Editing an antibody Fv against a HicB-like antitoxin

The target is a HicB-like antitoxin domain-containing protein from Candidatus Diapherotrites.

Target sequence: MNYSILVYKDEDNVFIAECVELQGCISQGYTKDEALLNIKDAIKGYLESLDKHPEEKTNLIFRQTIGLIPVTV

Starting design, numbered sequentially along each chain: VH: EVQLVQSGAEVKKPGDSLKISCKGSGYFSKKHAIGWVRQKPGKGLEWMGIIFIFDSETRYSPSSLGQVSISVDKSISTAYLQWSSLKASDTAMYYCARARPLIGKNRGKSPLRYWGQGTLVTVSS VL: QSVLTQPPSVSAAPGQKVTISCSGSNSNIGSNYVSWYQQLPETAPKLLIYENNRRRSGIPDRFSGSKSGTSATLGITGLQTGDEADYYCGTYDDSLDGSVFGTGTKVTVL

Predicted complex (target, then binder):
């Protein structure tokens, strides 16, 4: 199953990877590539946690990601 | 700016119940974990436990397990630390703090990044 | 017990360097990243150093961290009176499935 990953820097310039389809599924790294490597492990752990907590499956909002579009205001 | 505002000081007797709170200035989201740390008078910091918002799972230190309950009410962005029966040895300053939940093999390994001001609990006969 | 051991106190004159050791075991410092916290008098702790040696934004480079084996070290150079505080190391302990703090070190500026 393919997941959509958003990568950004936090206030300390740490790279954060976030799985858009799995709310709260985040990882980090010193580099972009490290954060992206770590998100695979985080996704696996997140899905395992949902199996232990089936009530949280019903709270999961699944949305298909189409893209990220910059808007100037 | 992240702020964690804790409930006011408490003066209690042994055997009393107590629930203290920690409220975030923004919403607690699934991207947060809330930890609790106590500091007995004149002593160092002691990690008590943590709650992960995304699945409501808690972890407790050995000394806290079965002694306190950690919970969260997501609708009002408030975390709680609760005793059913206080002891004199529970006299301490109690801090809440926010961390990234980090999932998978690193779950729970993120440091405590933002701290509340503390709640002083005094338990005396 | 999985207690991280620190010296109770260190002291030096203004402008000098102090180092604070943090001694643990394979299940904690040996396997996991170390963080350092500063607690100024009558205040909440704040995070200074994470991932062994990475400073929080806004923390001056006179604060440094390192880790070797089952031990970690916080260094403070150019010591100032505003650095008088208690300092704690912290890390995850795999055998406890939870975090632990060091015993704390009081830094005094002479």
């Amino acid at each position: 199953m393919n997941y959509s990953i958003l990568v950004y820097k936090d206030e300390d310039n740490v790279f954060i990877a976030e799985c858009v389809e799995l709310q709260g599924c985040i990882s980090q790294g010193y580099t972009k590539d490290e954060a992206l490597l770590n998100i695979k492990d985080a996704i696996k752990g997140y899905l395992e946690s949902l199996d232990k907590h089936p009530e949280e499956k019903t709270n999961l909002i699944f949305r298909q990601t189409i893209g990220l579009i910059p808007v100037t205001v | 700016e992240v702020q964690l505002v804790q409930s006011g000081a408490e003066v209690k007797k042994p055997g009393d119940s107590l629930k203290i709170s920690c409220k975030g200035s923004g919403y607690f989201s699934k991207k947060h974990a809330i930890g609790w740390v106590r500091q007995k008078p004149g002593k160092g910091l002691e990690w008590m436990g943590i709650i992960f918002i995304f699945d409501s799972e808690t972890r407790y230190s050995p000394s806290s397990l079965g002694q306190v309950s950690i919970s969260v009410d997501k609708s009002i962005s408030t975390a709680y630390l609760q005793w059913s029966s206080l002891k004199a040895s529970d006299t301490a300053m109690y801090y809440c703090a926010r961390a990234r939940p980090l999932i998978g093999k690193n779950r729970g390994k993120s440091p405590l990044r933002y701290w509340g001001q503390g709640t002083l609990v005094t338990v005396s006969s | 017990q999985s207690v991280l051991t620190q010296p109770p106190s260190v002291s030096a004159a203004p402008g000098q360097k102090v180092t604070i050791s943090c001694s643990g075991s394979n299940s904690n410092i040996g396997s996991n990243y170390v963080s350092w916290y500063q607690q100024l008098p009558e205040t909440a702790p704040k995070l200074l150093i994470y991932e062994n040696n990475r400073r929080r934004s806004g923390i001056p480079d006179r604060f440094s961290g390192s880790k070797s084996g089952t031990s970690a070290t916080l260094g403070i150079t150019g010591l100032q009176t505003g650095d008088e505080a208690d300092y704690y190391c912290g890390t995850y302990d795999d055998s406890l499935d939870g975090s632990v703090f060091g015993t704390g070190t009081k830094v005094t500026v002479l």

Every structure and outcome here comes from computational prediction, with nothing measured in an assay.

Does VH K30→Y/F54→Y make the starting design a better or a worse binder?

Result: A worse binder, by prediction. In CDR-H1, K30 lay against target Q23, and in CDR-H2, F54 rested on target Y46 and S49. The double tyrosine design cannot be placed reliably on the target, so its contacts offer no explanation. Both edits are dropped.

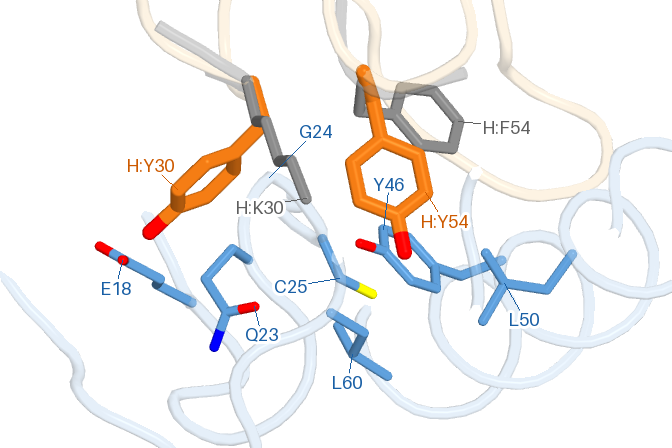
VH K30→Y/F54→Y laid onto the starting pose near target Q23 and Y46, with old side chains gray, new ones orange and target residues blue. Only one of the repeated predictions is pictured each time, with dashes for its possible hydrogen bonds; a bond that most other predictions lack is treated as absent in the text.

With VL E51→G, would the complex be more or less stable?

Result: More stable, as modelled. This CDR-L2 glutamate hydrogen-bonded to target Q28, whereas glycine only grazes target Y30. VH R100 takes over the bond to Q28, VH R113 gains a salt bridge to target D10, and VL Y50 meets target Y30. Removing the side chain may let these neighbours settle. This becomes the working design.

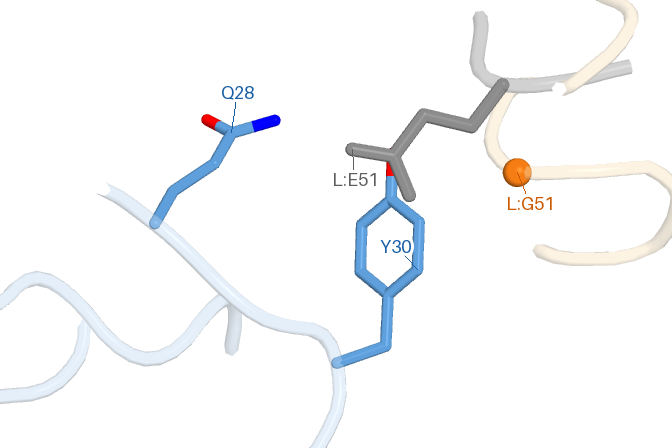
VL E51→G beside target Q28 and Y30.

Does VH I103→M/R113→G with VL Y33→N reduce affinity?

Result: Yes, predicted affinity falls. In CDR-H3, M103 keeps isoleucine's contacts with target A42 and Y46 but loses G45, and G113 gives up the salt bridges to target D10 and D12. In CDR-L1, N33 loses tyrosine's hydrogen bond to target E34 and most of its contact with target Y30. Any of these losses could contribute, and the edits are dropped.

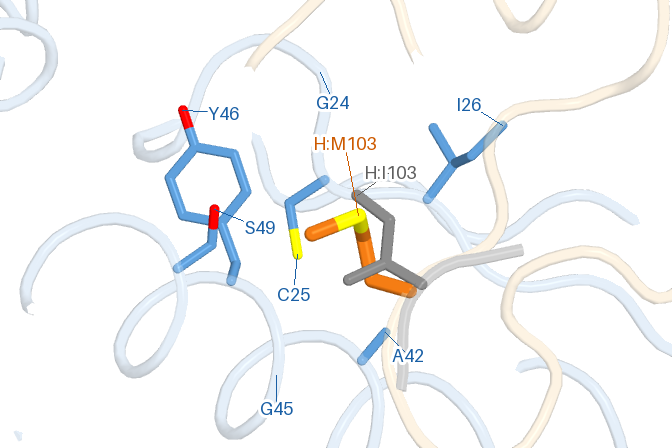
VH I103→M near target A42, G45 and Y46.

Is VH I103→W/N106→Q likely to improve, impair or maintain binding?

Result: It is predicted to improve binding. W103 retains the contacts with target A42, G45 and Y46 and adds C25 and S49. Its indole hydrogen-bonds to the target G24 backbone, while its main chain pairs with that of target I26. N106 only brushed target N38 and D41; the longer glutamine rests on N38 and bonds to the target Q28 backbone. Either edit may help, and both enter the working design.

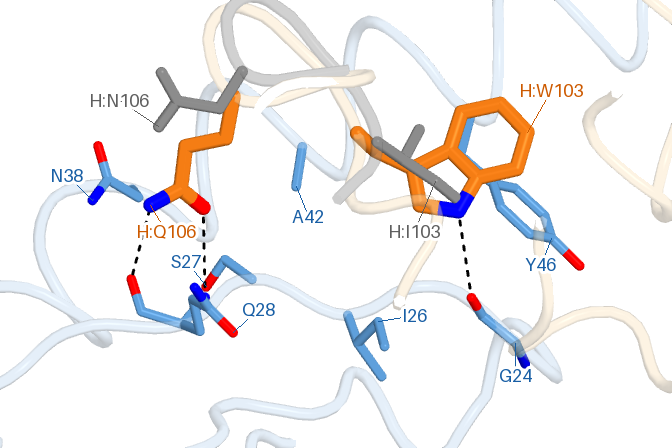
VH I103→W/N106→Q among target G24, I26, Q28, N38 and Y46.

Does the binder bind better with VH L102→Y?

Result: No, predicted binding is worse. Like leucine, tyrosine covers target strand residues I26, S27 and Q28, and it adds contact with target I16 and a hydrogen bond to Q28. VH R100 loses those same two interactions, though it gains a salt bridge to target E11. The ring seems to compete with its CDR-H3 neighbour, and leucine stays.

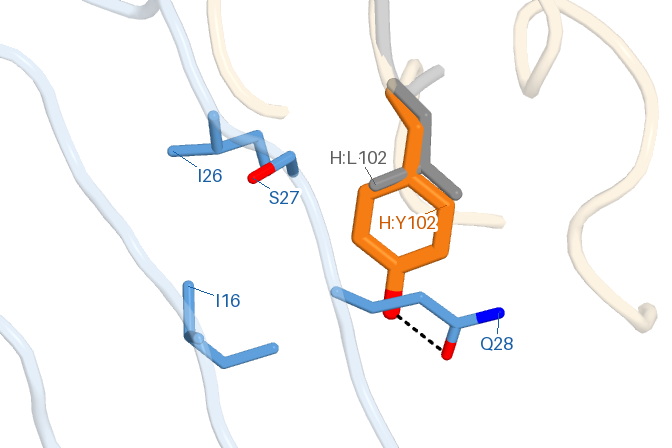
VH L102→Y against target I16, I26, S27 and Q28.

What is the binding consequence of VH L102→V/G104→I/Q106→K?

Result: Greatly reduced binding is predicted. Of leucine's partners, the shorter valine reaches only target Q28. G104 skimmed target D41 and A42, whereas isoleucine meets target N38. K106 loses glutamine's hold on N38 and the Q28 backbone, and VH W103 loses its main-chain bond to target I26. Together the edits appear to loosen CDR-H3, and none is kept.

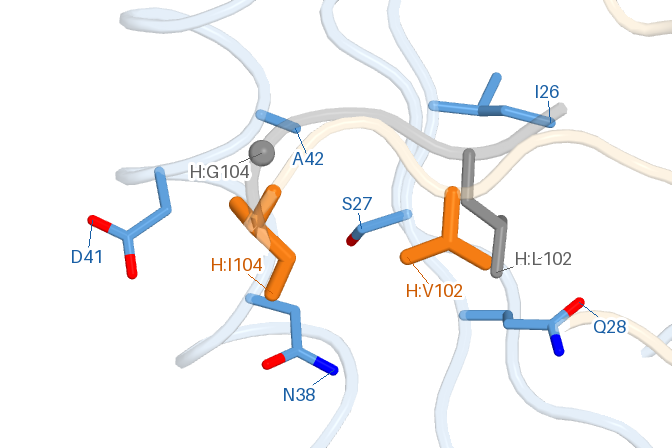
VH L102→V/G104→I near target I26, Q28, N38 and D41.

Would VH K105→N give a better or a worse binder?

Result: Neither; predicted binding stays comparable. Both residues lean on the target helix at D41 and hydrogen-bond to it through their own backbone, which suggests that lysine's charge adds little. The working design is unchanged.

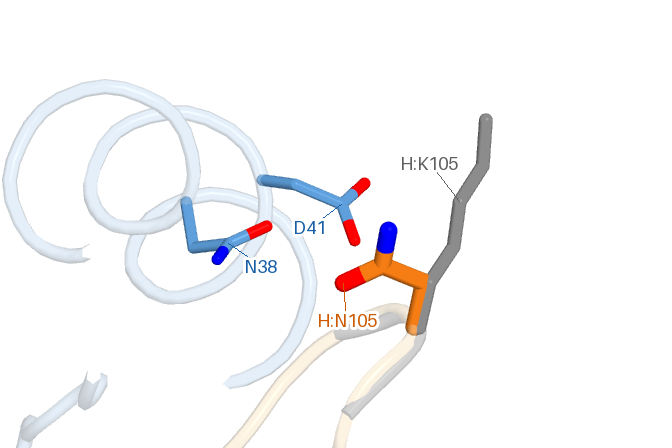
VH K105→N beside target N38 and D41.

If VL S57→I went in, would the complex be more or less stable?

Result: About equally stable, as computed. This CDR-L2 position keeps its backbone hydrogen bond to target D12, and isoleucine adds some packing there without evident benefit. Serine stays.

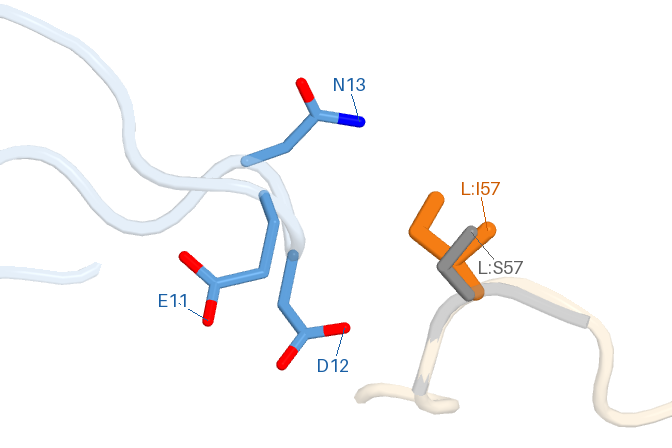
VL S57→I beside target E11, D12 and N13.

Does VH D55→V with VL G51→M lower affinity?

Result: No, predicted affinity stays about the same. In CDR-H2, valine gives up aspartate's hydrogen bond to target S49, keeps target H53 and adds E56. Methionine reaches target V14, G29 and Y30, with a backbone bond to Y30, while VL Y50 loses that ring. Gains and losses may cancel, and neither edit is kept.

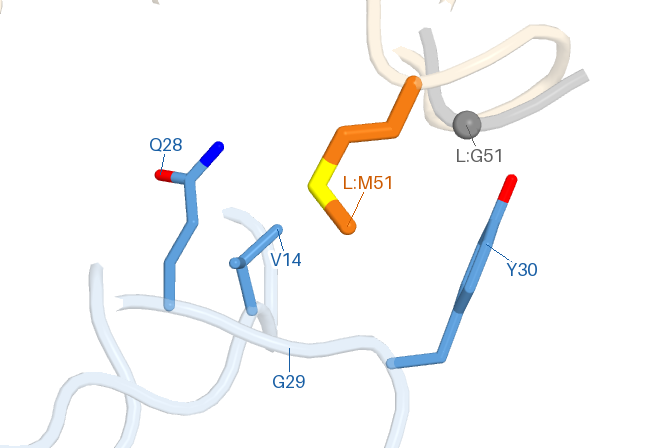
VL G51→M near target V14, G29 and Y30.

Should VH D55→A/P101→A/K105→N be expected to improve, impair or maintain binding?

Result: A large improvement is expected. A55 stays against target H53 and trades the S49 hydrogen bond for a backbone bond to target E56, removing a negative charge near that glutamate. In CDR-H3, A101, like proline, only skims target I26, and N105 keeps the backbone bond to target D41. The edit at 105 was neutral alone, so the gain probably involves one or both alanines. All three enter the working design.

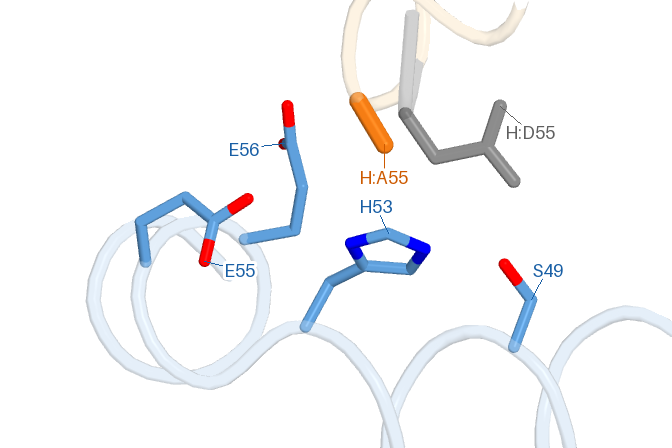
VH D55→A near target S49, H53 and E56.

Is binding better with VH K31→R/R100→V/G104→F?

Result: No, it is predicted to be far worse. K31 in CDR-H1 formed a salt bridge with target E18 and touched I26. R100 paired with target D10, lay across I16 and I26, and bonded to Q28, while G104 sat close to target D41 and A42. Valine cannot replace arginine's charge or reach, but no dependable structure emerges to show which edit is responsible. All are dropped.

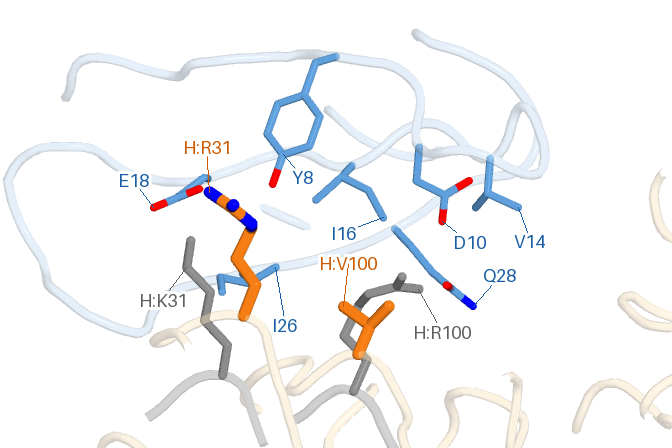
VH K31→R/R100→V near target D10, I16, E18, I26 and Q28.

How would you summarise the effect of VH A55→N on binding?

Result: Reduced binding, by prediction. Asparagine restores the hydrogen bond to target S49 but loses alanine's contacts with target H53 and E56. VH K30 also loses a salt bridge to E56, and VH F54 loses touch with S49 and E56. Bonding to S49 may hold CDR-H2 in a less favorable position. Alanine stays.

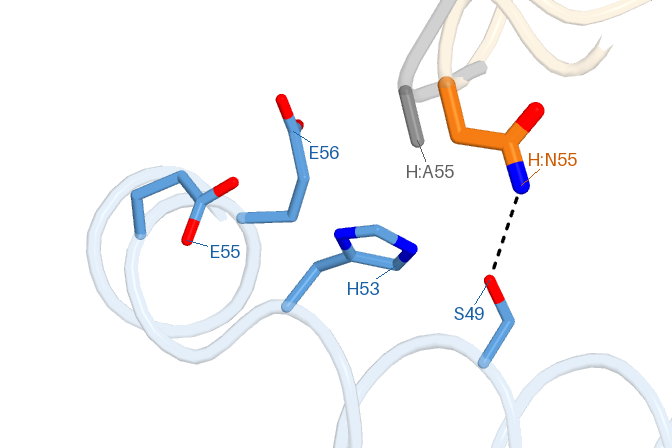
VH A55→N near target S49, H53 and E56.

Does VH F54→L/L102→N turn the working design into a better or a worse binder?

Result: A far worse binder, as modelled. Phenylalanine spanned target Y46, S49, L50 and E56, but leucine reaches only Y46. VH K30, A55 and framework K74 all lose their bonds to E56. N102 gains a hydrogen bond to target Q28 but loses the nonpolar contact with I26. Both edits shrink hydrophobic coverage, a plausible cause, and neither is kept.

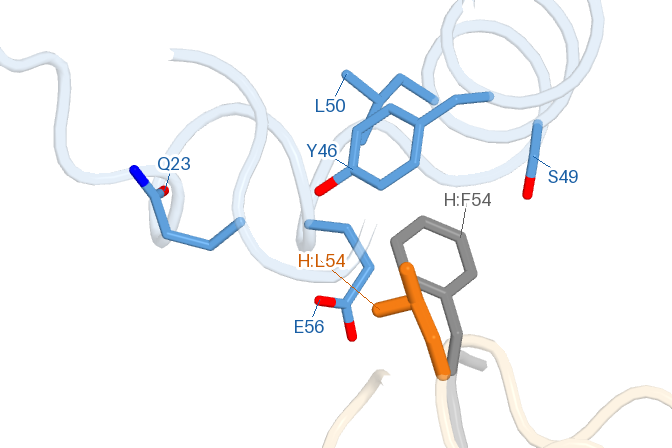
VH F54→L beside target Y46, S49, L50 and E56.

Would VH A55→H/Y114→K with VL G51→I leave the complex more or less stable?

Result: Less stable, by prediction. H55 touches target H53 and E56 but lacks alanine's backbone bond. In CDR-H3, K114 loses tyrosine's hydrogen bond to target E11 and finds no lasting partner, despite its complementary charge. I51 meets target V14 and Y30, while VL Y33 loses that ring. The individual effects cannot be separated, and the edits are dropped.

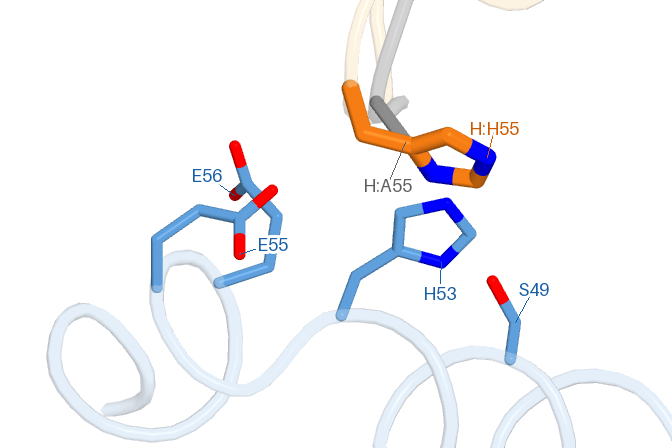
VH A55→H near target S49, H53 and E56.

Does VH L102→Y/W103→F with VL G51→E reduce affinity?

Result: Yes, predicted affinity falls sharply. F103 keeps the main-chain bond to target I26, but it lacks the indole NH that bonded to target G24 and no longer reaches G45 or S49. Y102 again takes the target Q28 hydrogen bond from VH R100. E51 contacts target Y30 as VL Y50 loses it. Y102 was unfavorable alone, and the other edits may add to that cost. None is kept.

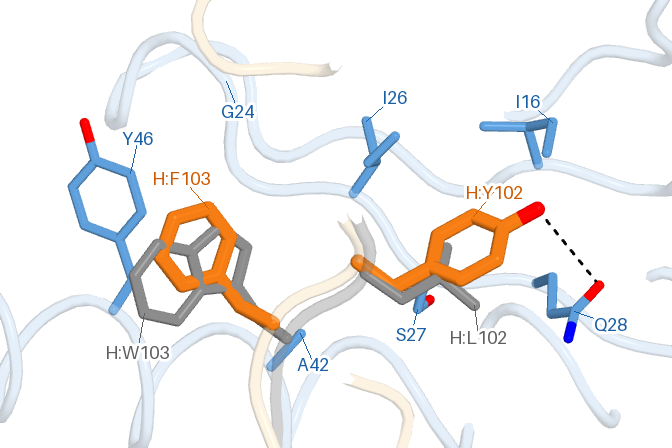
VH L102→Y/W103→F among target G24, I26, Q28, A42 and Y46.

The best design overall carries VH D55→A/P101→A/I103→W/K105→N/N106→Q and VL E51→G. It is predicted to bind far better than the starting design, with a confidently modelled interface.

Final design: VH: EVQLVQSGAEVKKPGDSLKISCKGSGYFSKKHAIGWVRQKPGKGLEWMGIIFIFASETRYSPSSLGQVSISVDKSISTAYLQWSSLKASDTAMYYCARARALWGNQRGKSPLRYWGQGTLVTVSS VL: QSVLTQPPSVSAAPGQKVTISCSGSNSNIGSNYVSWYQQLPETAPKLLIYGNNRRRSGIPDRFSGSKSGTSATLGITGLQTGDEADYYCGTYDDSLDGSVFGTGTKVTVL

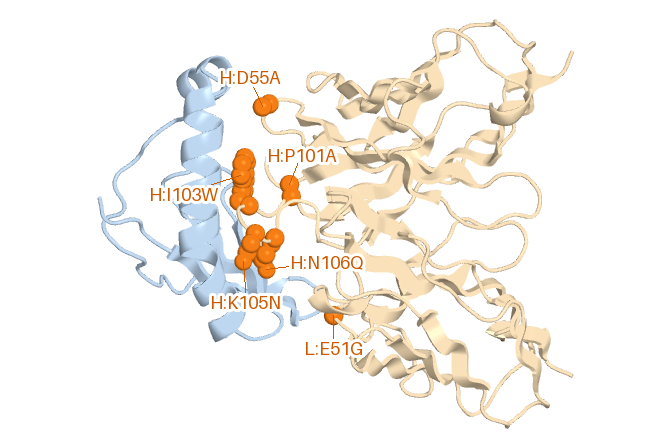
The whole final complex, with the target pale blue, the binder pale orange and side chains that differ from the start as orange spheres.

The predictions favor a CDR-H3 that joins hydrophobic packing with hydrogen bonds to the target's backbone. Tryptophan at VH 103 fits between target G24–I26 and the helix bearing A42 and Y46, leucine at VH 102 covers target I26–Q28, and glutamine at VH 106 reaches the Q28 backbone. In CDR-H2, they favor phenylalanine at VH 54 against target Y46 and L50, beside a small alanine at VH 55. Glycine suits VL 51, next to the VL Y33 and Y50 rings that rest on target Y30.

Around this core, the favored design meets target acids with basic side chains: VH R100 at D10, VH R113 and VL R56 at D12, VH K31 at E18, and VH K30 and K74 at E56. VH Y114 bonds to target E11. VH 105 and VL 57 bond through their backbones and tolerate the replacements tried.

The predictions argue against tyrosine at VH 102 and asparagine at VH 55, which each gain a hydrogen bond while their neighbours lose contacts. Bulk at VH 104, smaller side chains at VH 54, 102 or 103, and loss of the CDR-H3 arginines also accompany weaker predicted binding, though only in designs with several edits.